# Designing a minibinder for 7,8-dihydroneopterin aldolase

The target is 7,8-dihydroneopterin aldolase.

Target sequence: MDKIYLNELVFYGYHGVLAEETKLGQTFRVSLILGLSTKKAGISDSVDDTVSYAEVYETVKEIVEGTPFKLIEALAEKIATEVLTGYPLLEEVTVKLIKPNPPIPGHYDSVAVEIERKRSDLNG

Starting binder: NSYLLSQAEPGSNWYFYLLYYEAFLKRSEEEMEAAFRRIRREASPRIVEAMRAVHEHALAKFRQ

Structure prediction before any mutation:
Amino acid sequence: MDKIYLNELVFYGYHGVLAEETKLGQTFRVSLILGLSTKKAGISDSVDDTVSYAEVYETVKEIVEGTPFKLIEALAEKIATEVLTGYPLLEEVTVKLIKPNPPIPGHYDSVAVEIERKRSDLNG
Amino acid sequence: NSYLLSQAEPGSNWYFYLLYYEAFLKRSEEEMEAAFRRIRREASPRIVEAMRAVHEHALAKFRQ
Repeated sequence: MDKIYLNELVFYGYHGVLAEETKLGQTFRVSLILGLSTKKAGISDSVDDTVSYAEVYETVKEIVEGTPFKLIEALAEKIATEVLTGYPLLEEVTVKLIKPNPPIPGHYDSVAVEIERKRSDLNG
Repeated sequence: NSYLLSQAEPGSNWYFYLLYYEAFLKRSEEEMEAAFRRIRREASPRIVEAMRAVHEHALAKFRQ
């Protein structure tokens, strides 16, 4: 299975459970791995035989910059579902979502969730 | 709200986020600028970059 990577997409959002987070917001980083076959597009050189990463970018942007979620797990799930349903050529998607300012009092870089969803997961 | 800051390790991501939030609650661009200036002085480059985005969006909200 071939892969298309969208690395470190940056969007500002208000996701979180604490008032500080939902009022002040922060930058979320999203990386996607789109699982599909790229052989047909590689032979045909036709945009119709692949998935537009520019369109996927706009789909993710609309979700992350839209209505806030409480959990980054829920935000990641919404992204995976919308990308799979919107782009039938995809067989699977991996979503990595990074939250730079988690409400944890210690020292670390960030918190992230990474999920993998296959087309079969859309129905359960 | 020094109570909020007492709940975070000094120098952590959450500490600087709360430090800025306290300035934001004062509804003063001067306080927000001062908070971000302190963050630029004291925080790691990664934290400064994350907080720069926060500062820019907070100013935009305040100015409408």

All structures and outcomes here are computed predictions, untested by experiment.

## Design 1: F24V+V54N

Predicted affinity for F24V+V54N is sharply down. Binder F24 and V54 both rest against target L24, and neither replacement does. The new asparagine hydrogen-bonds to target T27 and N101, apparently a poor trade for that nonpolar cover. The starting binder remains the parent, the design each variant is built on until one beats it.

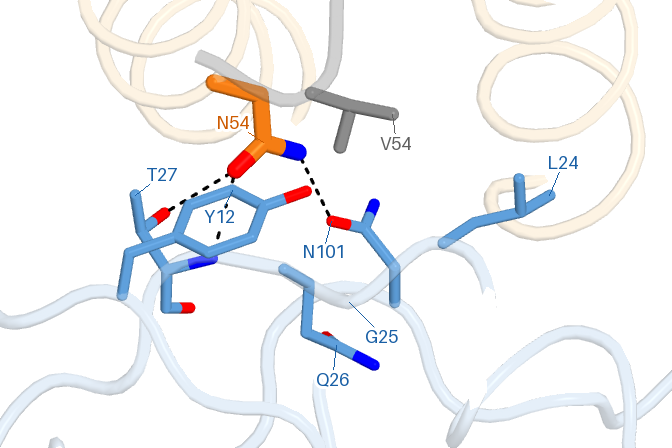
V54N near target Y12, L24, T27 and N101, with the old side chain gray, the new one orange and target residues blue. These views use one predicted model apiece and draw its polar contacts as dashes; the discussion ignores those that don't recur across predictions.

## Design 2: A8R+Y17E+L18P

The A8R+Y17E+L18P variant is likely to bind far less tightly than the parent, and has no reliable bound position. In helix 2, binder Y17 normally lies against target E20, E21, L24, G25 and N101. Glutamate there could repel the two acids, while proline at 18 could distort the helix.

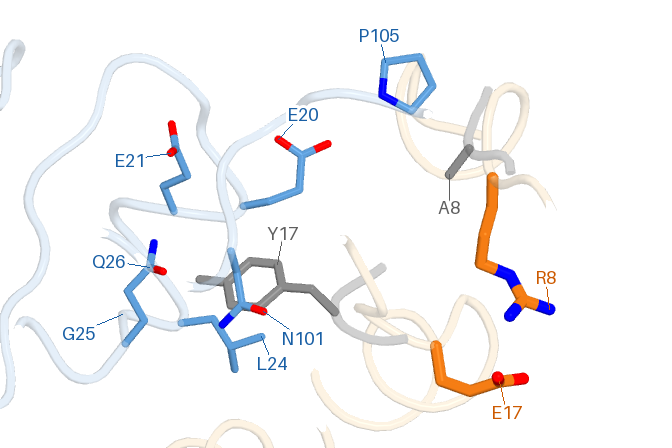
Y17E and A8R overlaid on the parent's pose, near target E20, E21, L24 and P105.

## Design 3: Y20W+R46F

With Y20W+R46F in place, predicted binding falls steeply, and the binder's placement becomes uncertain. Phenylalanine cannot keep the salt bridge from binder R46 to target D109, and tryptophan may fit poorly where binder Y20 meets target L24. Either could be responsible.

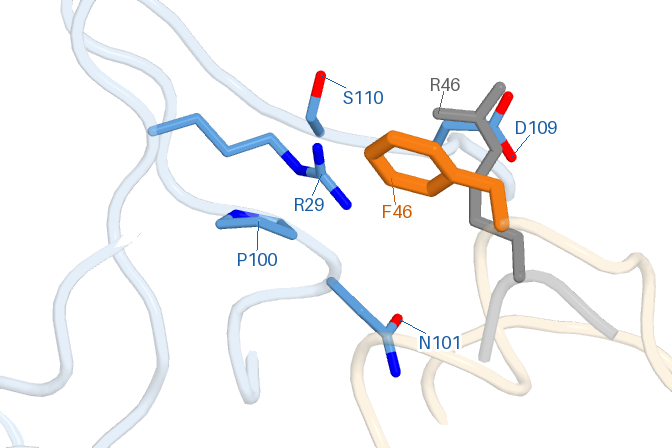
R46F beside target R29, P100 and D109.

## Design 4: Y17N+A53Y

Y17N+A53Y appears detrimental to modelled binding. Binder Y17 hydrogen-bonds to the backbone of target E20 and G25, whereas the short asparagine only rests on target P103. Binder Y53 adds contact with target T27, but that seemingly cannot replace the lost ring and its bonds.

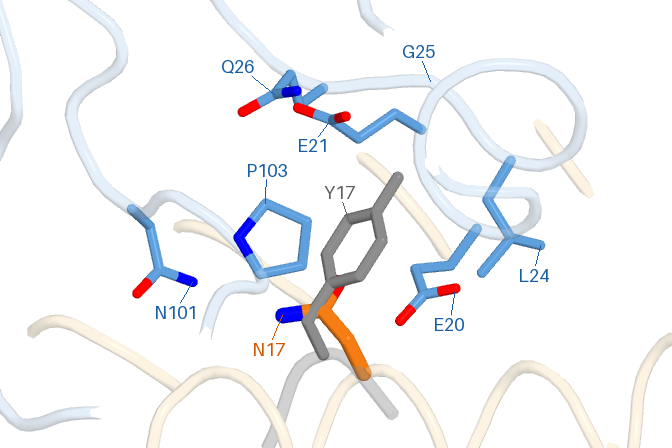
Y17N among target E20, L24, G25 and P103.

## Design 5: Y20L+V54W

The affinity forecast for Y20L+V54W is far down, with no dependable complex. In the parent, binder Y20 and V54 both touch target L24, and the valine also meets target Y12 and Q26. Tryptophan may be too bulky for that space, though the leucine could contribute.

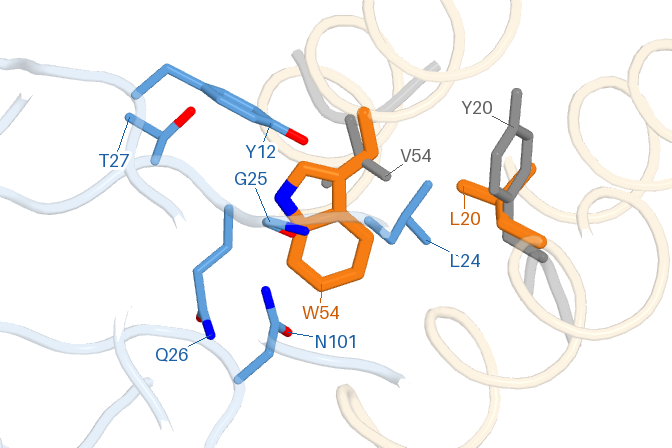
V54W and Y20L around target Y12, L24 and Q26.

## Design 6: N13Y+Y20Q+A53E

The N13Y+Y20Q+A53E variant is expected to bind less tightly than the parent. Binder position 13 trades hydrogen bonds to the backbone of target P100 and D109 for packing along N101 to P103. Binder E9 loses its backbone bond to target P105, and E53 only grazes target Y12. These losses may add up.

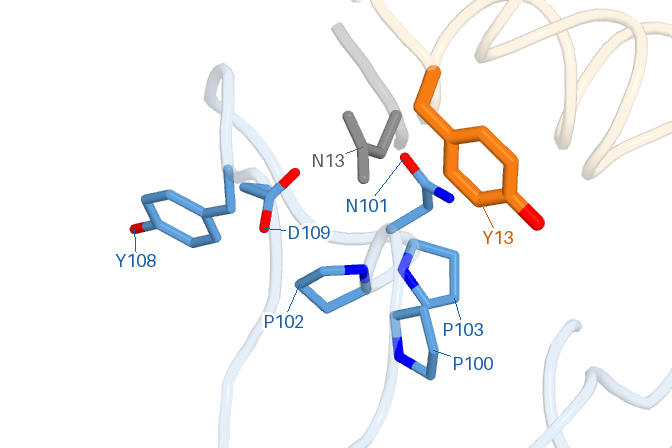
N13Y near target P100 to P103 and D109.

## Design 7: Y21F+A50E+A53V

With Y21F+A50E+A53V in place, predicted binding stays level. Binder F21 keeps the tyrosine's contacts, E50 hydrogen-bonds to target T27 and N101, and binder V53 reaches T27 too. Packing lost elsewhere, on target Y14, Q26 and P105, may cancel those gains. The parent is unchanged.

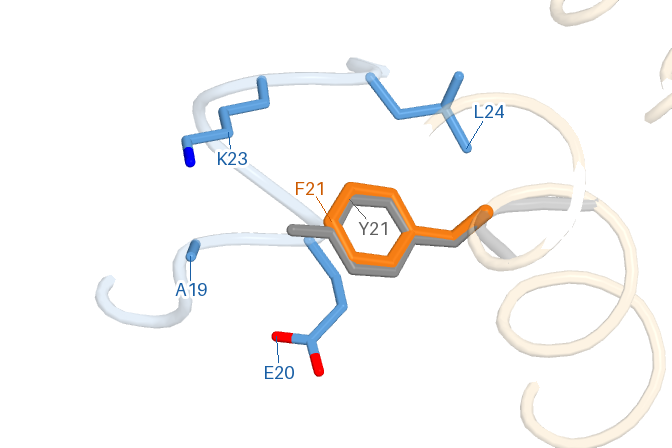
Y21F beside target E20, K23 and L24.

## Design 8: A50I+A53L+V54K

A50I+A53L+V54K appears very harmful to predicted binding. Binder K54 bonds to the backbone of target G25 but gives up the valine's packing. The whole binder shifts, and its E9 loses hold of target P105 and G106. Three larger side chains may overcrowd this face of helix 4.

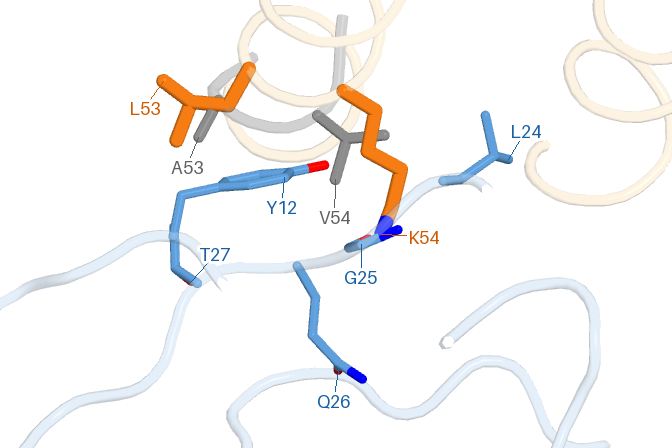
V54K and A53L near target Y12, L24, G25 and T27.

## Design 9: S12I+Y17S+V54W

For S12I+Y17S+V54W, computed affinity is heavily down, and no convincing bound arrangement emerges. Serine is too small to span the surface binder Y17 covers, and tryptophan again may crowd target Y12 and L24. Binder S12 only brushes the target in the parent, so its role is unclear.

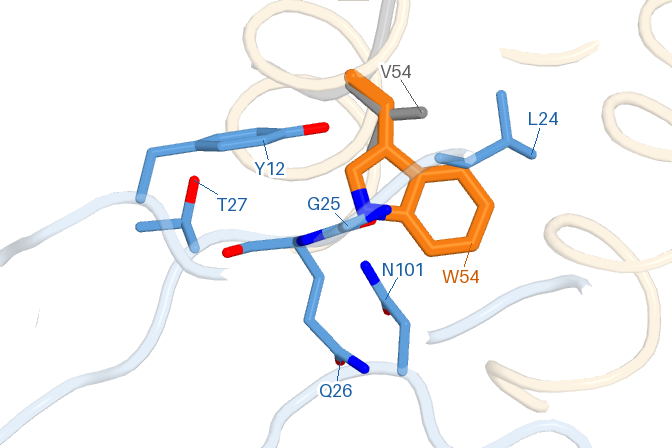
V54W near target Y12, L24 and Q26.

## Design 10: A50E+K61Q

The A50E+K61Q variant is predicted to bind more tightly than the parent. Where alanine hardly reached the target, binder E50 forms a salt bridge with target R29 and rests on P100. Binder Q61 keeps the lysine's bond to the target K23 backbone and adds one to Y14. Either polar pairing could explain the gain, and both substitutions carry forward.

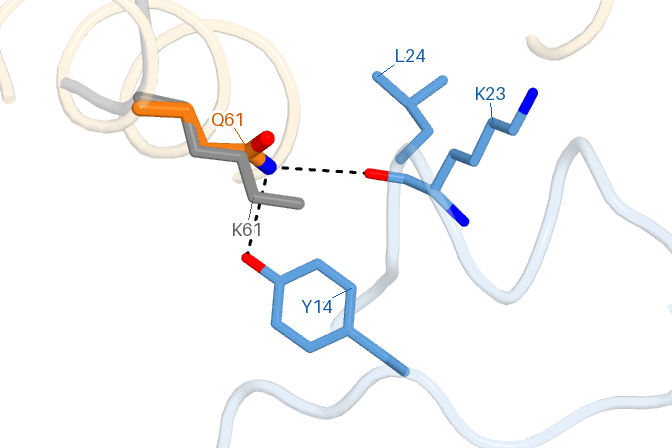
K61Q beside target Y14, K23 and L24.

## Design 11: Y21F+A53V

With Y21F+A53V added to the new parent, modelled binding falls. Binder F21 still lies against target E20, K23 and L24, while binder V53 makes firmer contact with target Y12 and T27. The contacts do not explain the decline.

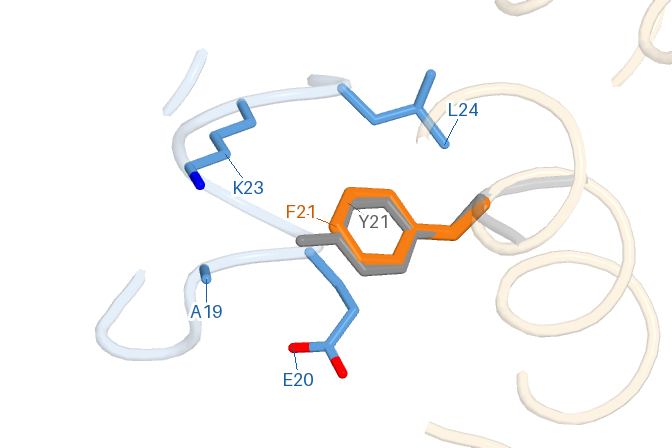
Y21F near target A19, E20, K23 and L24.

## Design 12: N1S+N13P+Y21F

N1S+N13P+Y21F appears inconsequential for predicted binding, and is not kept. Binder P13 stays against target Y108 but loses the asparagine's hydrogen bonds. New contacts, including binder S1 with target E20 and binder W14 with target I104, may compensate. Binder F21 packs as the tyrosine did.

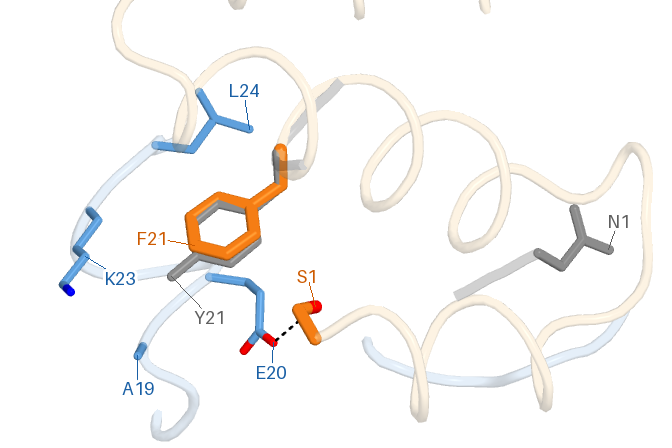
Y21F and N1S around target E20, K23 and L24.

## Design 13: N1S+L25E+A53V

Predicted affinity for N1S+L25E+A53V is up. Two previously idle binder positions engage: the S1 backbone hydrogen-bonds to target E20, and binder E25 pairs with the positive charge of target K23. Binder V53 settles against target Y12 and T27. The valine also featured in weaker design 11, so it cannot claim the credit alone. All three join the parent.

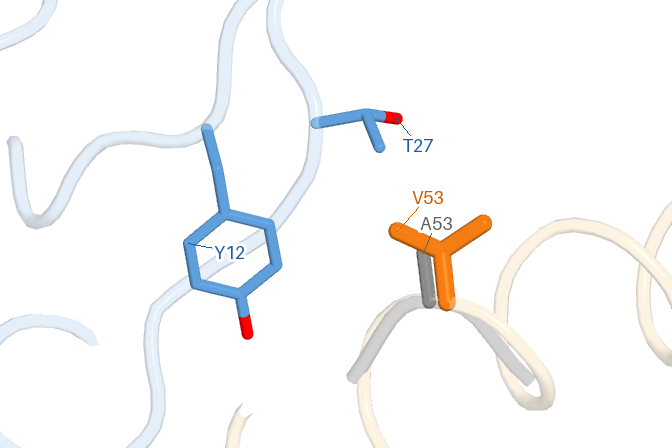
A53V against target Y12 and T27.

## Design 14: Q7E+R46M+E50H

The Q7E+R46M+E50H variant is expected to bind more weakly than the parent. In this parent, binder E50 hydrogen-bonds to target T27 and N101; histidine retains only the contact with P100. Those missing bonds are a plausible cause, since binder M46 still touches target D109 and binder position 7 stays peripheral.

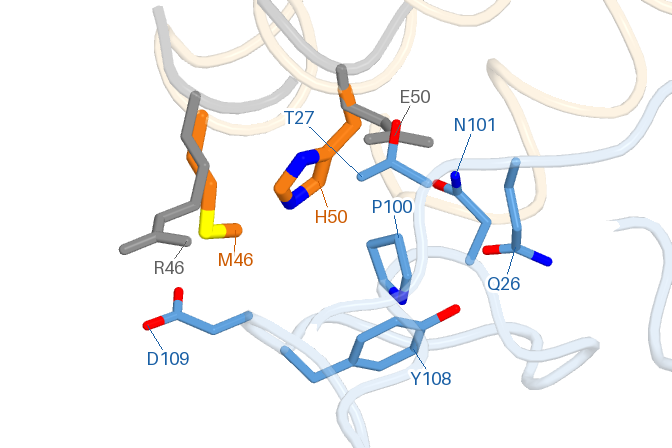
E50H and R46M near target T27, P100, N101 and D109.

## Design 15: S12T+V54S

With S12T+V54S in place, computed binding holds steady, and the parent stays. Binder T12 leans on target G106 and H107. Binder S54 loses target L24 but hydrogen-bonds to Y12, suggesting that a small polar residue can be tolerated here, at least alongside the threonine.

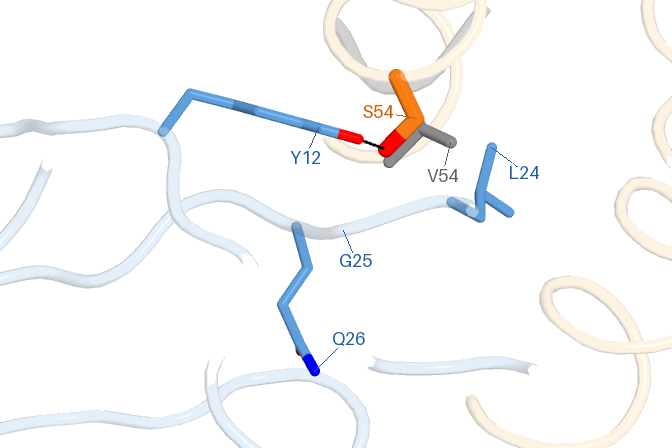
V54S beside target Y12 and L24.

## Design 16: Q7F+N13Y+Y17Q

Q7F+N13Y+Y17Q appears to weaken predicted binding. Binder Q17 retains only packing with target E20, and binder Y13 forfeits bonds to the backbone of target P100, Y108 and D109. Binder F7 hardly reaches the target, so the helix 2 changes are the likelier cause.

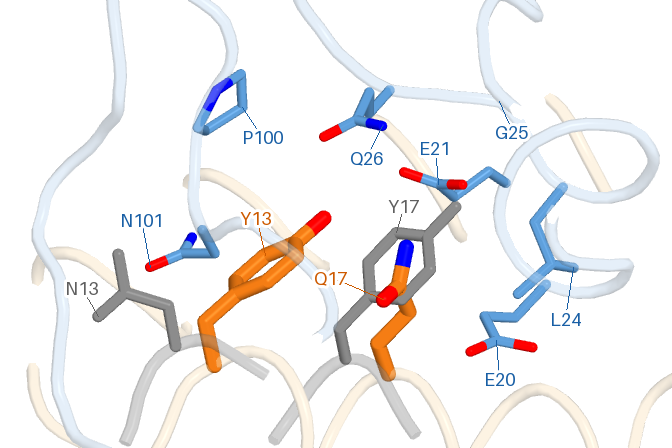
Y17Q and N13Y near target E20, G25, P100 and N101.

## Design 17: Y21N+V54K

The affinity prediction for Y21N+V54K is down by a wide margin. Binder N21 exchanges a ring's coverage of target E20, K23 and L24 for a bond to the E20 backbone. Binder K54 still touches target Y12 and L24, but a charge beside those largely nonpolar groups may be costly.

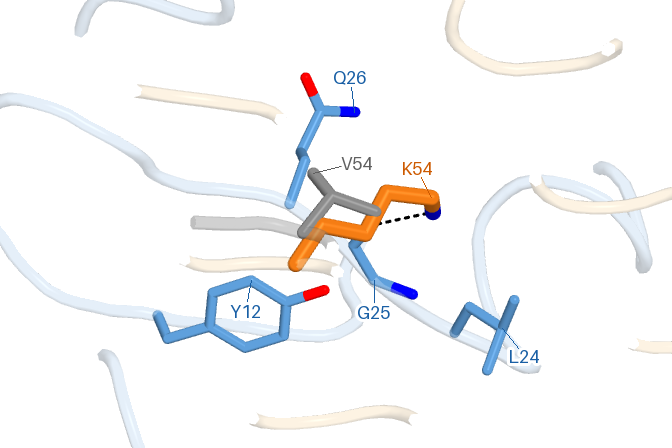
V54K among target Y12, L24 and G25.

## Design 18: N13P+M51Q+F62L

The N13P+M51Q+F62L variant is predicted to bind more strongly than the parent, and replaces it. Binder Q51 gains a hydrogen bond to target N101, where methionine had no stable contact. Binder P13 sheds hydrogen bonds but stays on target Y108, and may stiffen the start of helix 2. Binder position 62 remains off the interface. Proline also featured in neutral design 12, which hints at a role for the glutamine without isolating it.

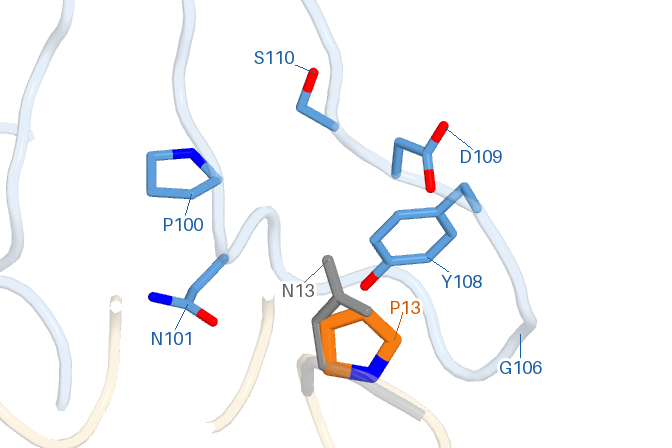
N13P near target P100, Y108 and D109.

## Design 19: A8F+Y17Q+F24D

With A8F+Y17Q+F24D in place, predicted binding drops sharply. Binder Q17 preserves the bonds to the target E20 and G25 backbone but loses most of the tyrosine's packing. Binder D24 forms a salt bridge with target K23, and binder F8 meets target I104 and P105. Those additions apparently cannot offset removing two rings from helix 2.

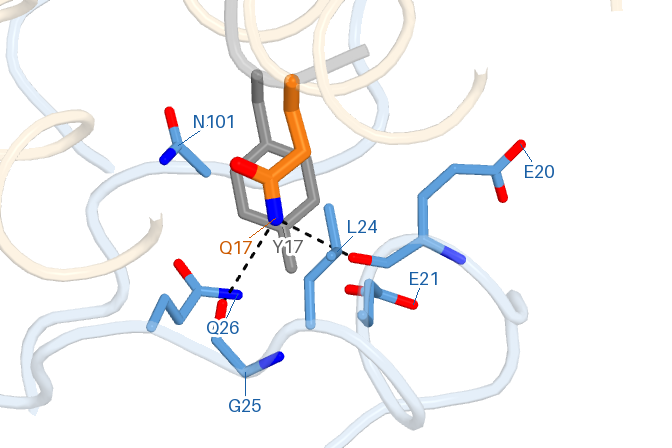
Y17Q among target E20, E21, L24 and G25.

## The final binder

Design 18 is the best overall, with a confidently modelled interface and far better predicted binding than the start. It carries N1S+N13P+L25E+A50E+M51Q+A53V+K61Q+F62L.

Final sequence: SSYLLSQAEPGSPWYFYLLYYEAFEKRSEEEMEAAFRRIRREASPRIVEEQRVVHEHALAQLRQ

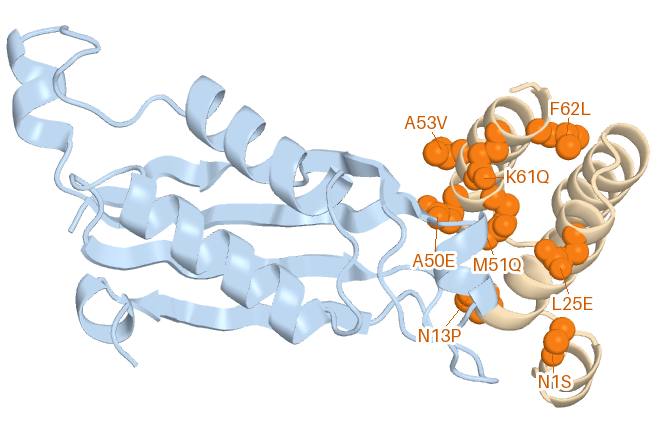
The final complex, with the target pale blue, the binder pale orange and side chains changed from the start as orange spheres.

## What this target wants

The predictions favor an aromatic face on binder helix 2. Its Y17, Y20, Y21 and F24 gather around target L24, while binder W14, never substituted, spans target L18, E21 and P102 to I104. Tyrosine at 17 supplies both broad packing and hydrogen bonds to the target backbone. Every design replacing it fares worse, though always with other substitutions present.

On binder helix 4, the models favor polar side chains long enough to reach partners: E50 for target T27 and N101, Q51 for target N101, Q61 for target Y14 and the K23 backbone, and R46 for target D109. Compact residues suit binder positions 53 and 54, with valine at both, or serine tolerated at 54. Elsewhere, binder S1, P13 and E25 accompany gains, although the E25 salt bridge is not seen in the final model.

The predictions argue against tryptophan, lysine or asparagine at binder position 54, tyrosine at 13, and trading the helix 2 rings for smaller polar groups. They favor adding hydrogen bonds around the aromatic patch while leaving its packing intact.